The target is a glutaredoxin domain-containing protein, with the sequence: MRNSGSDMSVYVLVGRVDCPHCSSAMGLLRDSRIAVQYYSLNDSKWVLDLFKKSGIKTVPQIWDAEGNHIGGYTELKTLLKGD

The starting nanobody, numbered sequentially along its chain, is: QVQLQESGGGLVQAGGSLRLSCAASGRTSSIIPMGWFRQAPGTEREFVAAIIWFAGSAYYADSVKGRFTISIDKAKNTVYLQMNSLKPEDTAVYYCAASTLSSGKSDPDYWGQGTQVTVSS

Predicted complex (target, then binder):
């Protein structure tokens, strides 16, 4: 149960509208019972501009609860399903 | 819901260094980027540097590249701006800024009150 009333560390997913891999990643996280905070690049030009300058050109981009960069959908699938 | 507090400004001679700090409190898990802007009298506020909170990726305005370094201490929810080789042109009020999720805005959502940096020749 996650009813402690304090800030919780969650996965972070950065995506955009009309993004099938973003939907697939959200589904995979939901099926794995992993709490995730979604950010849409459509909602913030400032953040979009920073991501473009960083060379990040694809969505989704996913970080775990500790802030480690996982990558996109393929990397998340490998992580959660194992190889 | 986020409060930003700057510190570390002051008077310094050209060529000198200063380190600015910005402590974030409140609902900090919602922040994507934090950064620094500056404004000299009679000018528009300009971007200086930013860092993506959870990723640690840093970006700089061309005018400060190689002289300024932004970093983050995640345990203290604090962002730092190390300013080296300061020039009189760097004189300005420096503002800490941050954005949260799904704000719908093109500019940062949260601002500190500013800290004065004065670089004398």
């Amino acid at each position: 149960m996650r009813n402690s009333g304090s800030d919780m560390s969650v996965y972070v997913l950065v995506g955009r509208v009309d993004c099938p891999h973003c939907s697939s990643a959200m589904g995979l996280l939901r099926d794995s019972r992993i709490a995730v905070q979604y950010y849409s690049l459509n909602d913030s030009k400032w953040v979009l501009d920073l991501f473009k300058k960083s060379g990040i050109k694809t969505v989704p981009q996913i970080w775990d609860a500790e802030g480690n960069h996982i990558g996109g959908y393929t990397e998340l699938k490998t992580l959660l399903k194992g190889d | 819901q986020v409060q930003l507090q700057e510190s570390g400004g002051g008077l310094v001679q050209a060529g000198g260094s200063l380190r600015l700090s910005c402590a974030a409190s409140g609902r900090t898990s919602s922040i994507i980027p934090m950064g620094w802007f500056r404004q000299a009298p009679g000018t528009e506020r300009e971007f200086v540097a930013a860092i993506i909170w959870f990723a640690g990726s840093a970006y700089y305005a061309d005018s400060v590249k190689g002289r300024f370094t932004i970093s983050i201490d995640k345990a203290k929810n604090t962002v730092y701006l190390q300013m080296n080789s300061l020039k009189p042109e760097d004189t300005a009020v420096y503002y800490c800024a941050a954005s949260t999720l799904s704000s719908g805005k093109s500019d940062p959502d949260y601002w500190g009150q500013g800290t004065q940096v004065t670089v004398s020749s």

All structures and binding effects described here are predictions drawn from modelled interfaces, not measurements.

P33A/L101T/S102R is predicted to strengthen binding and becomes the template for further changes. The starting nanobody has no reliable pose, whereas this variant settles with A33 of CDR1 against target W46, and T101 of CDR3 against target Q37 and Y39. Binder R102 finds no consistent partner. The gain cannot be assigned to one change.

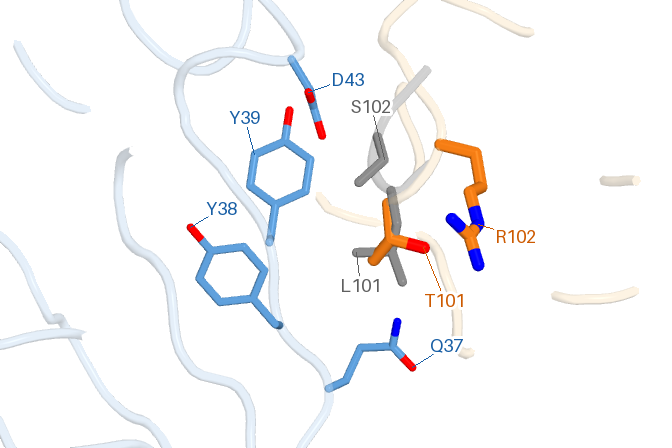
L101T/S102R beside target Q37, Y38, Y39 and D43, with old side chains gray, new ones orange and target residues blue. Dashes in these pictures mark polar contacts in a single prediction; the description keeps to bonds found in a majority of the models.

R27Y/F54Y comes out ahead in the prediction and is carried forward. In CDR1, Y27 grazes target D7, where arginine had no steady contact. In CDR2, Y54 keeps the phenylalanine's packing on target V12 and W63 but gives up V14 and F51. Binder T101 also reaches target Y38. These mixed shifts leave the source of the benefit unclear.

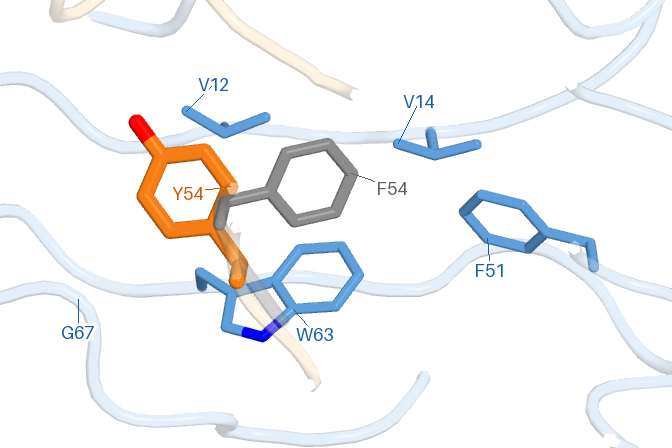
F54Y with target V12, V14, F51, W63 and G67.

S99Y is computed to be highly unfavorable. The CDR3 serine packs against target Y39 and W46 and hydrogen-bonds to the latter; with tyrosine, no dependable pose remains. The space beside these rings probably cannot take another.

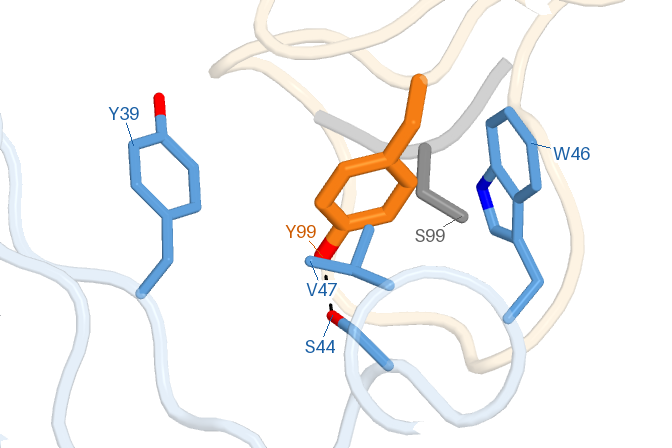
S99Y with target Y39, S44, W46 and V47.

M34V is predicted to bind much better and joins the template. Either side chain only brushes target W46, so the effect seems indirect: the shorter, branched valine may reposition CDR1. Binder I32 gains hydrophobic packing on target V14 and F51, and the backbone of binder S29 bonds to target Q37, although binder S99 loses W46.

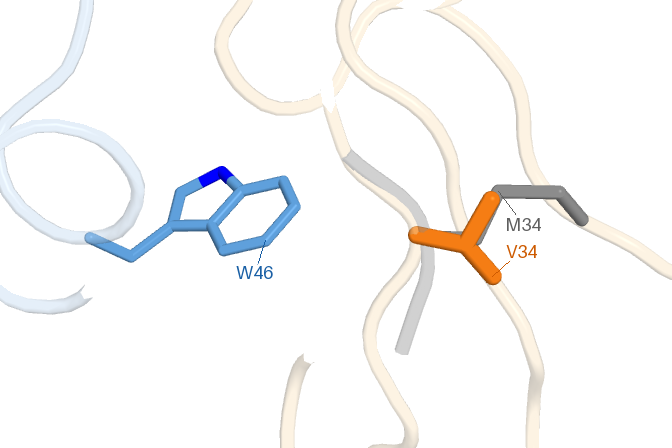
M34V beside target W46.

S29F/Y54F/T101L comes out far behind in the prediction. Binder F29 trades hydrogen bonds with target D7, M8 and Q37 for packing on S6, and binder L101 cannot make the threonine's bond to Q37. Binder F54 still meets target V12 and W63, so the polar losses are the likelier cause.

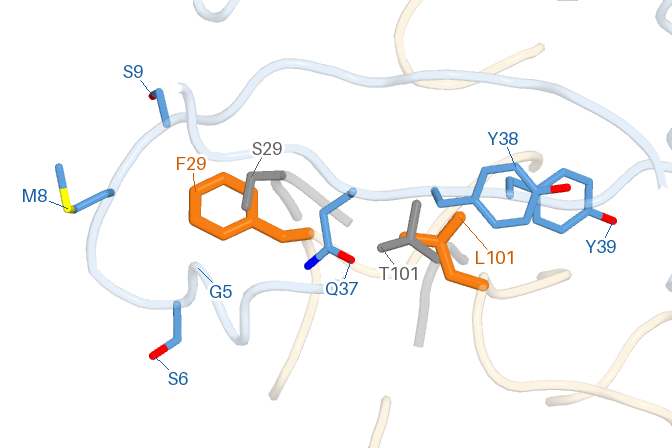
S29F/T101L with target S6, M8, Q37, Y38 and Y39.

I52V/T101L/P108A is predicted to weaken binding greatly. In CDR2, V52 retains target L50 and F51 and adds W63. In CDR3, however, A108 loses the proline's packing on target W46, and L101 again lacks the bond to target Q37. Either loss could contribute.

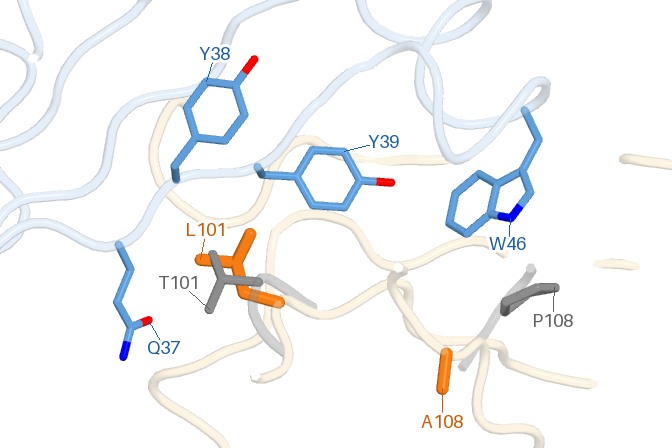
T101L/P108A with target Q37, Y38, Y39 and W46.

D107Q leaves predicted binding about unchanged and is not adopted. The CDR3 aspartate hydrogen-bonds to target S44, W46 and the K45 backbone; glutamine instead packs on Y39 and S40 and bonds to the S40 backbone. One polar arrangement apparently substitutes for the other.

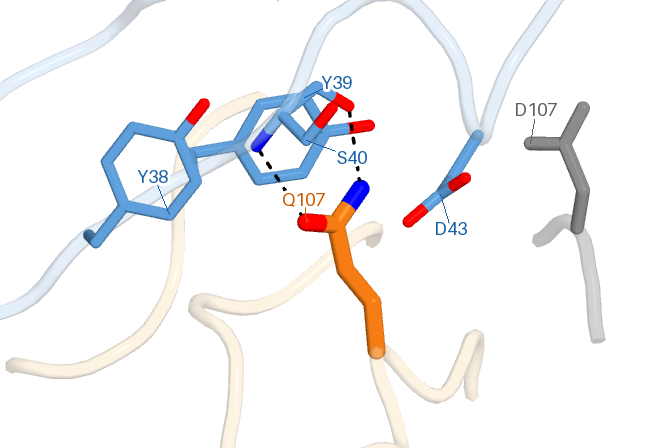
D107Q near target Y38, Y39, S40 and D43, with the old binder laid onto the new pose.

A33Y/S57P/S99P is far less likely to bind, by the model, and yields no credible pose. Binder A33 lies against target W46 and V47, where tyrosine may be too bulky. The prolines could also distort CDR2 near target L50 and CDR3 near Y39.

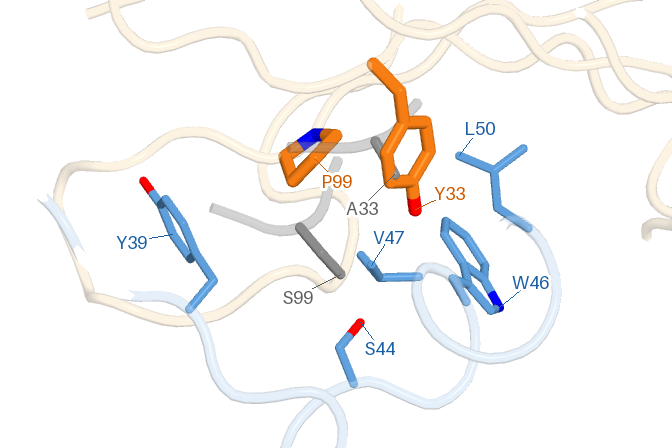
A33Y/S99P with target Y39, S44, W46, V47 and L50.

Y54S/S103D is predicted to bind much worse. Binder S54 hydrogen-bonds to target W63 but no longer covers V12, while D103 in CDR3 comes near another acid, target D43. Binder I32 also loses target F51. The new bond seems a poor exchange for hydrophobic coverage.

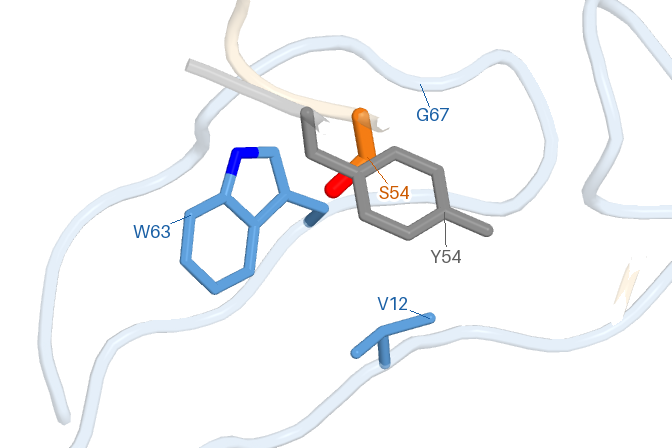
Y54S with target V12, W63 and G67.

S29F/A33P/Y54F is computed to be strongly unfavorable, with no well-defined pose. Proline returns to the binder position facing target W46 and V47, as in the similarly unsettled starting design. It may misshape CDR1, though the other changes prevent a firm attribution.

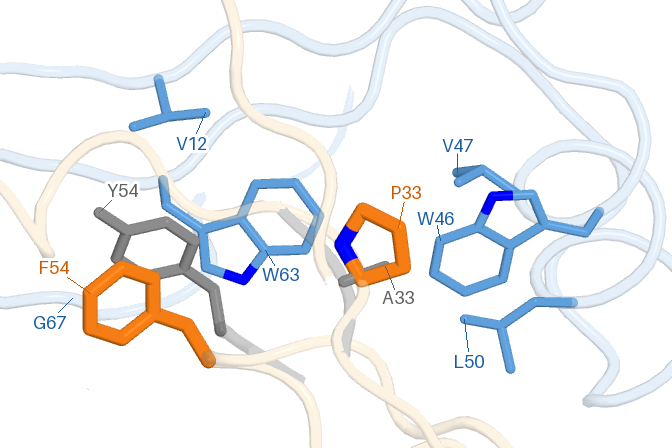
A33P/Y54F, laid onto the earlier design's pose, with target V12, W46, V47, L50 and W63.

S30Q/I51T/S99Y also comes out far behind in the prediction, without a reliable pose. Binder S30 and I51 only skim target Q37 and L50, respectively. Tyrosine at binder position 99, already disruptive alone, is the likeliest cause.

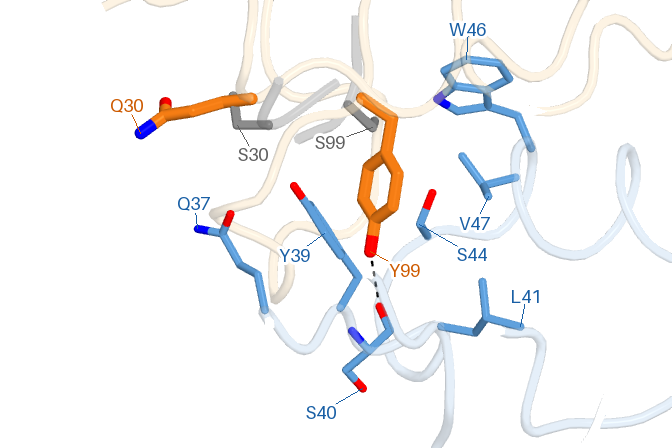
S30Q/S99Y with target Q37, Y39, S44, W46 and V47.

Y27R/T101L, which restores two starting residues, is predicted to weaken binding sharply. Binder R27 gives up the tyrosine's packing on target D7, despite their opposite charges. Binder L101 still packs on target Q37 but cannot hydrogen-bond to it, and binder S29 loses its bond there too.

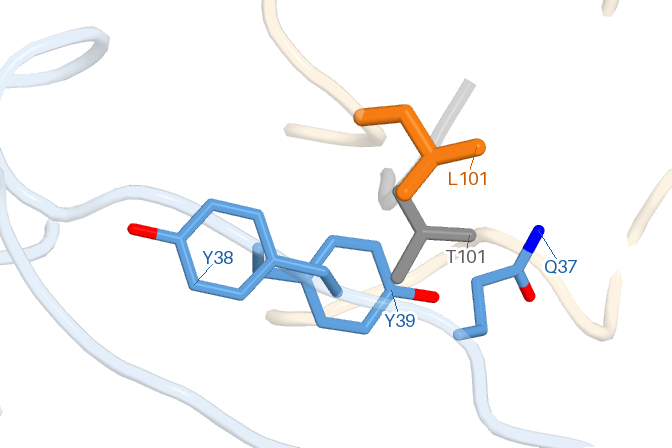
T101L with target Q37, Y38 and Y39.

Y27D/S103N is much less likely to bind, by the model. Binder D27 makes only glancing contact with the like-charged target D7, and binder S29 loses its bonds to D7 and Q37. Binder position 103 has no steady partner before or after, which suggests that the trouble lies in CDR1.

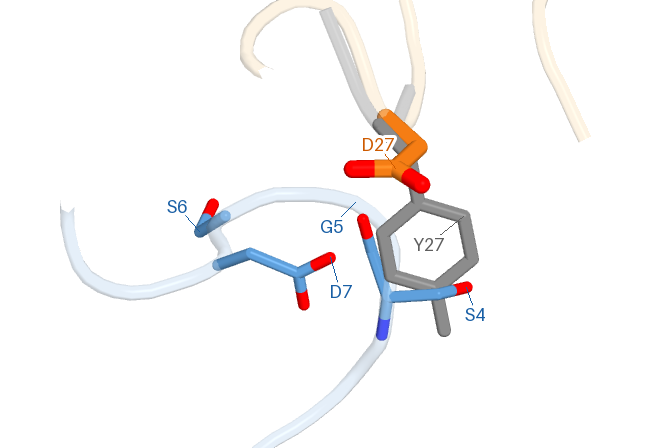
Y27D with target S4, G5, S6 and D7.

Y27L/S99T is predicted to bind far worse. Binder T99 adds packing on target W46 and V47 and a hydrogen bond to W46. However, binder L27 loses target D7, and binder A33 and Y59 lose V47 and L50, respectively. Local gains need not improve the whole interface.

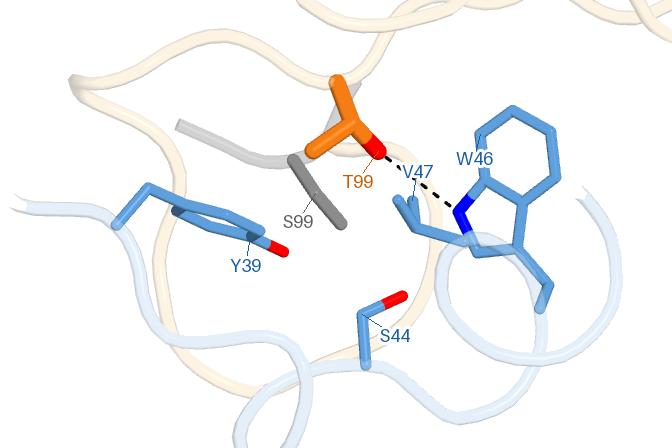
S99T with target Y39, S44, W46 and V47.

S29G is computed to be roughly neutral, and the template keeps serine. Glycine still bonds to target D7 through its backbone, while binder S30 takes over hydrogen bonding to target Q37. The serine hydroxyl thus seems dispensable, and the phenylalanine variants may have suffered more from bulk.

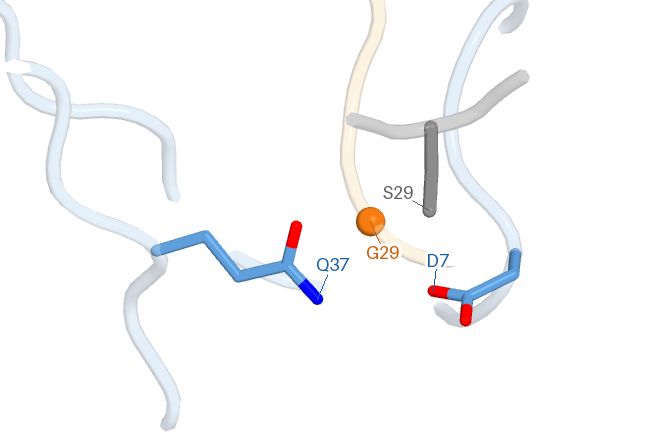
S29G with target D7 and Q37, the old binder laid onto the new pose.

Y27L/Y54L/T100P comes out behind in the prediction. Binder L54 preserves packing on target V12 and W63, and P100 in CDR3, like threonine, only grazes target Y39. The cost may lie in CDR1, where L27 loses target D7 and S29 loses backbone bonds to D7 and Q37.

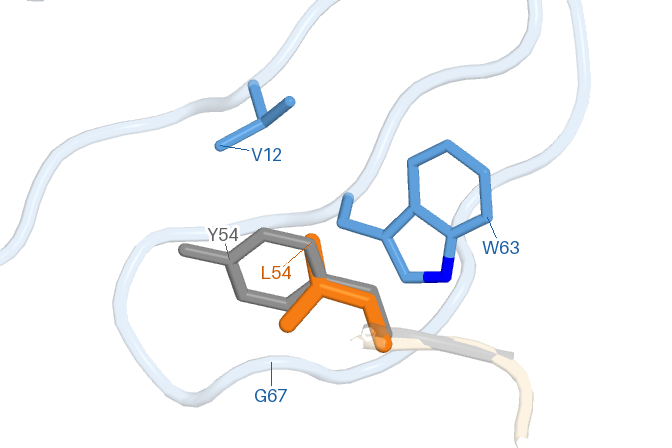
Y54L with target V12, W63 and G67.

A58E/Y59E is computed to be very unfavorable. In CDR2, E58 loses the alanine's light contact with target L50, while E59 keeps L50 and K53 and bonds to the S54 backbone. Placing charges beside a leucine may cost more than that bond repays, and binder I32 also loses target V14.

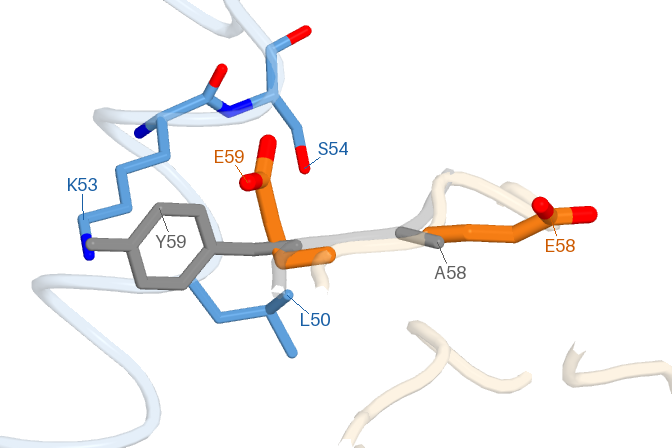
A58E/Y59E with target L50, K53 and S54.

I32F/Y54F/A58T is far less likely to bind, by the model, and has no trustworthy pose. Binder I32 fits among target V14, Y39 and F51, where a rigid ring may be too large, but that change is not tested alone.

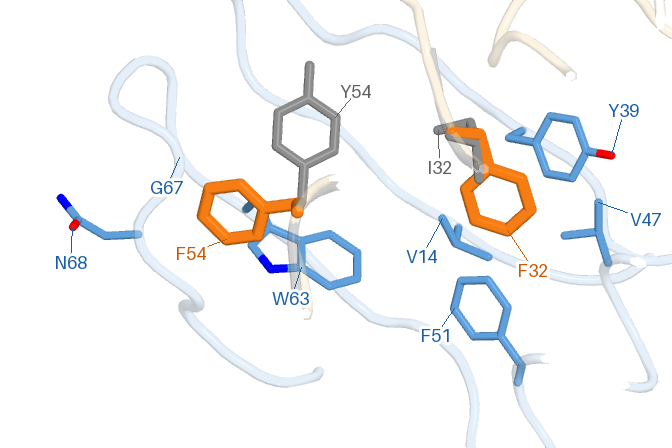
I32F/Y54F, laid onto the earlier design's pose, with target V14, Y39, V47, F51 and W63.

Y27K/T28I is predicted to weaken binding substantially. Binder Y27 packs on target D7 and binder T28 bonds to it through the backbone; neither replacement holds a steady contact. As with arginine, a positive charge does not appear to replace the ring.

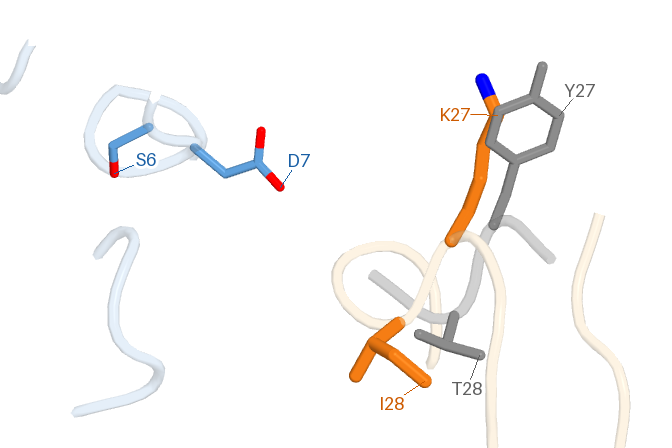
Y27K/T28I with target S6 and D7.

The best design carries R27Y/P33A/M34V/F54Y/L101T/S102R. It has a confidently modelled interface and is predicted to bind far better than the start. Its sequence is: QVQLQESGGGLVQAGGSLRLSCAASGYTSSIIAVGWFRQAPGTEREFVAAIIWYAGSAYYADSVKGRFTISIDKAKNTVYLQMNSLKPEDTAVYYCAASTTRSGKSDPDYWGQGTQVTVSS

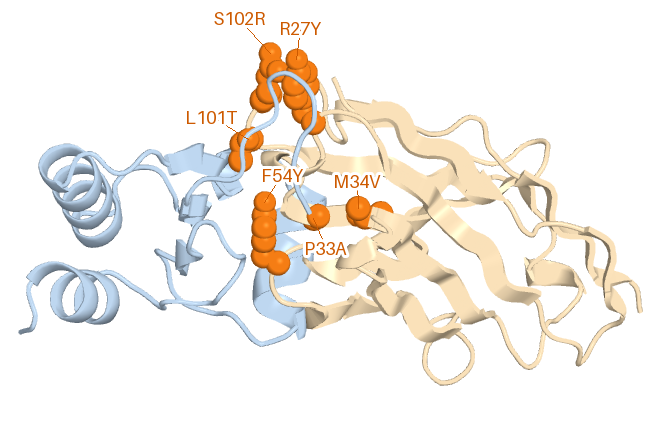
The whole complex, with the target pale blue, the binder pale orange and side chains that differ from the start as orange spheres.

The predictions favor a binder that covers the target's hydrophobic helix and strand surface with closely fitting side chains. Target W46 is met by binder A33, framework F37, A50 and P108. Binder I32 and I52 cover target F51, binder Y54 covers V12 and W63, and binder Y59 lies on L50 and K53. Behind these contacts, valine at binder position 34 is the only change shown to help on its own.

At the polar edge, the predictions favor tyrosine at binder position 27 and a small residue at 29, with CDR1 backbone bonds to target D7, and threonine at 101 bonding to target Q37. Binder position 107 accepts aspartate or glutamine. The clearest thing to avoid is a bulky ring at binder position 99. Combined changes also argue, less directly, against rings at binder positions 29, 32 and 33, proline at 33, serine at 54, acids at 58 and 59, and replacing Y27 or T101.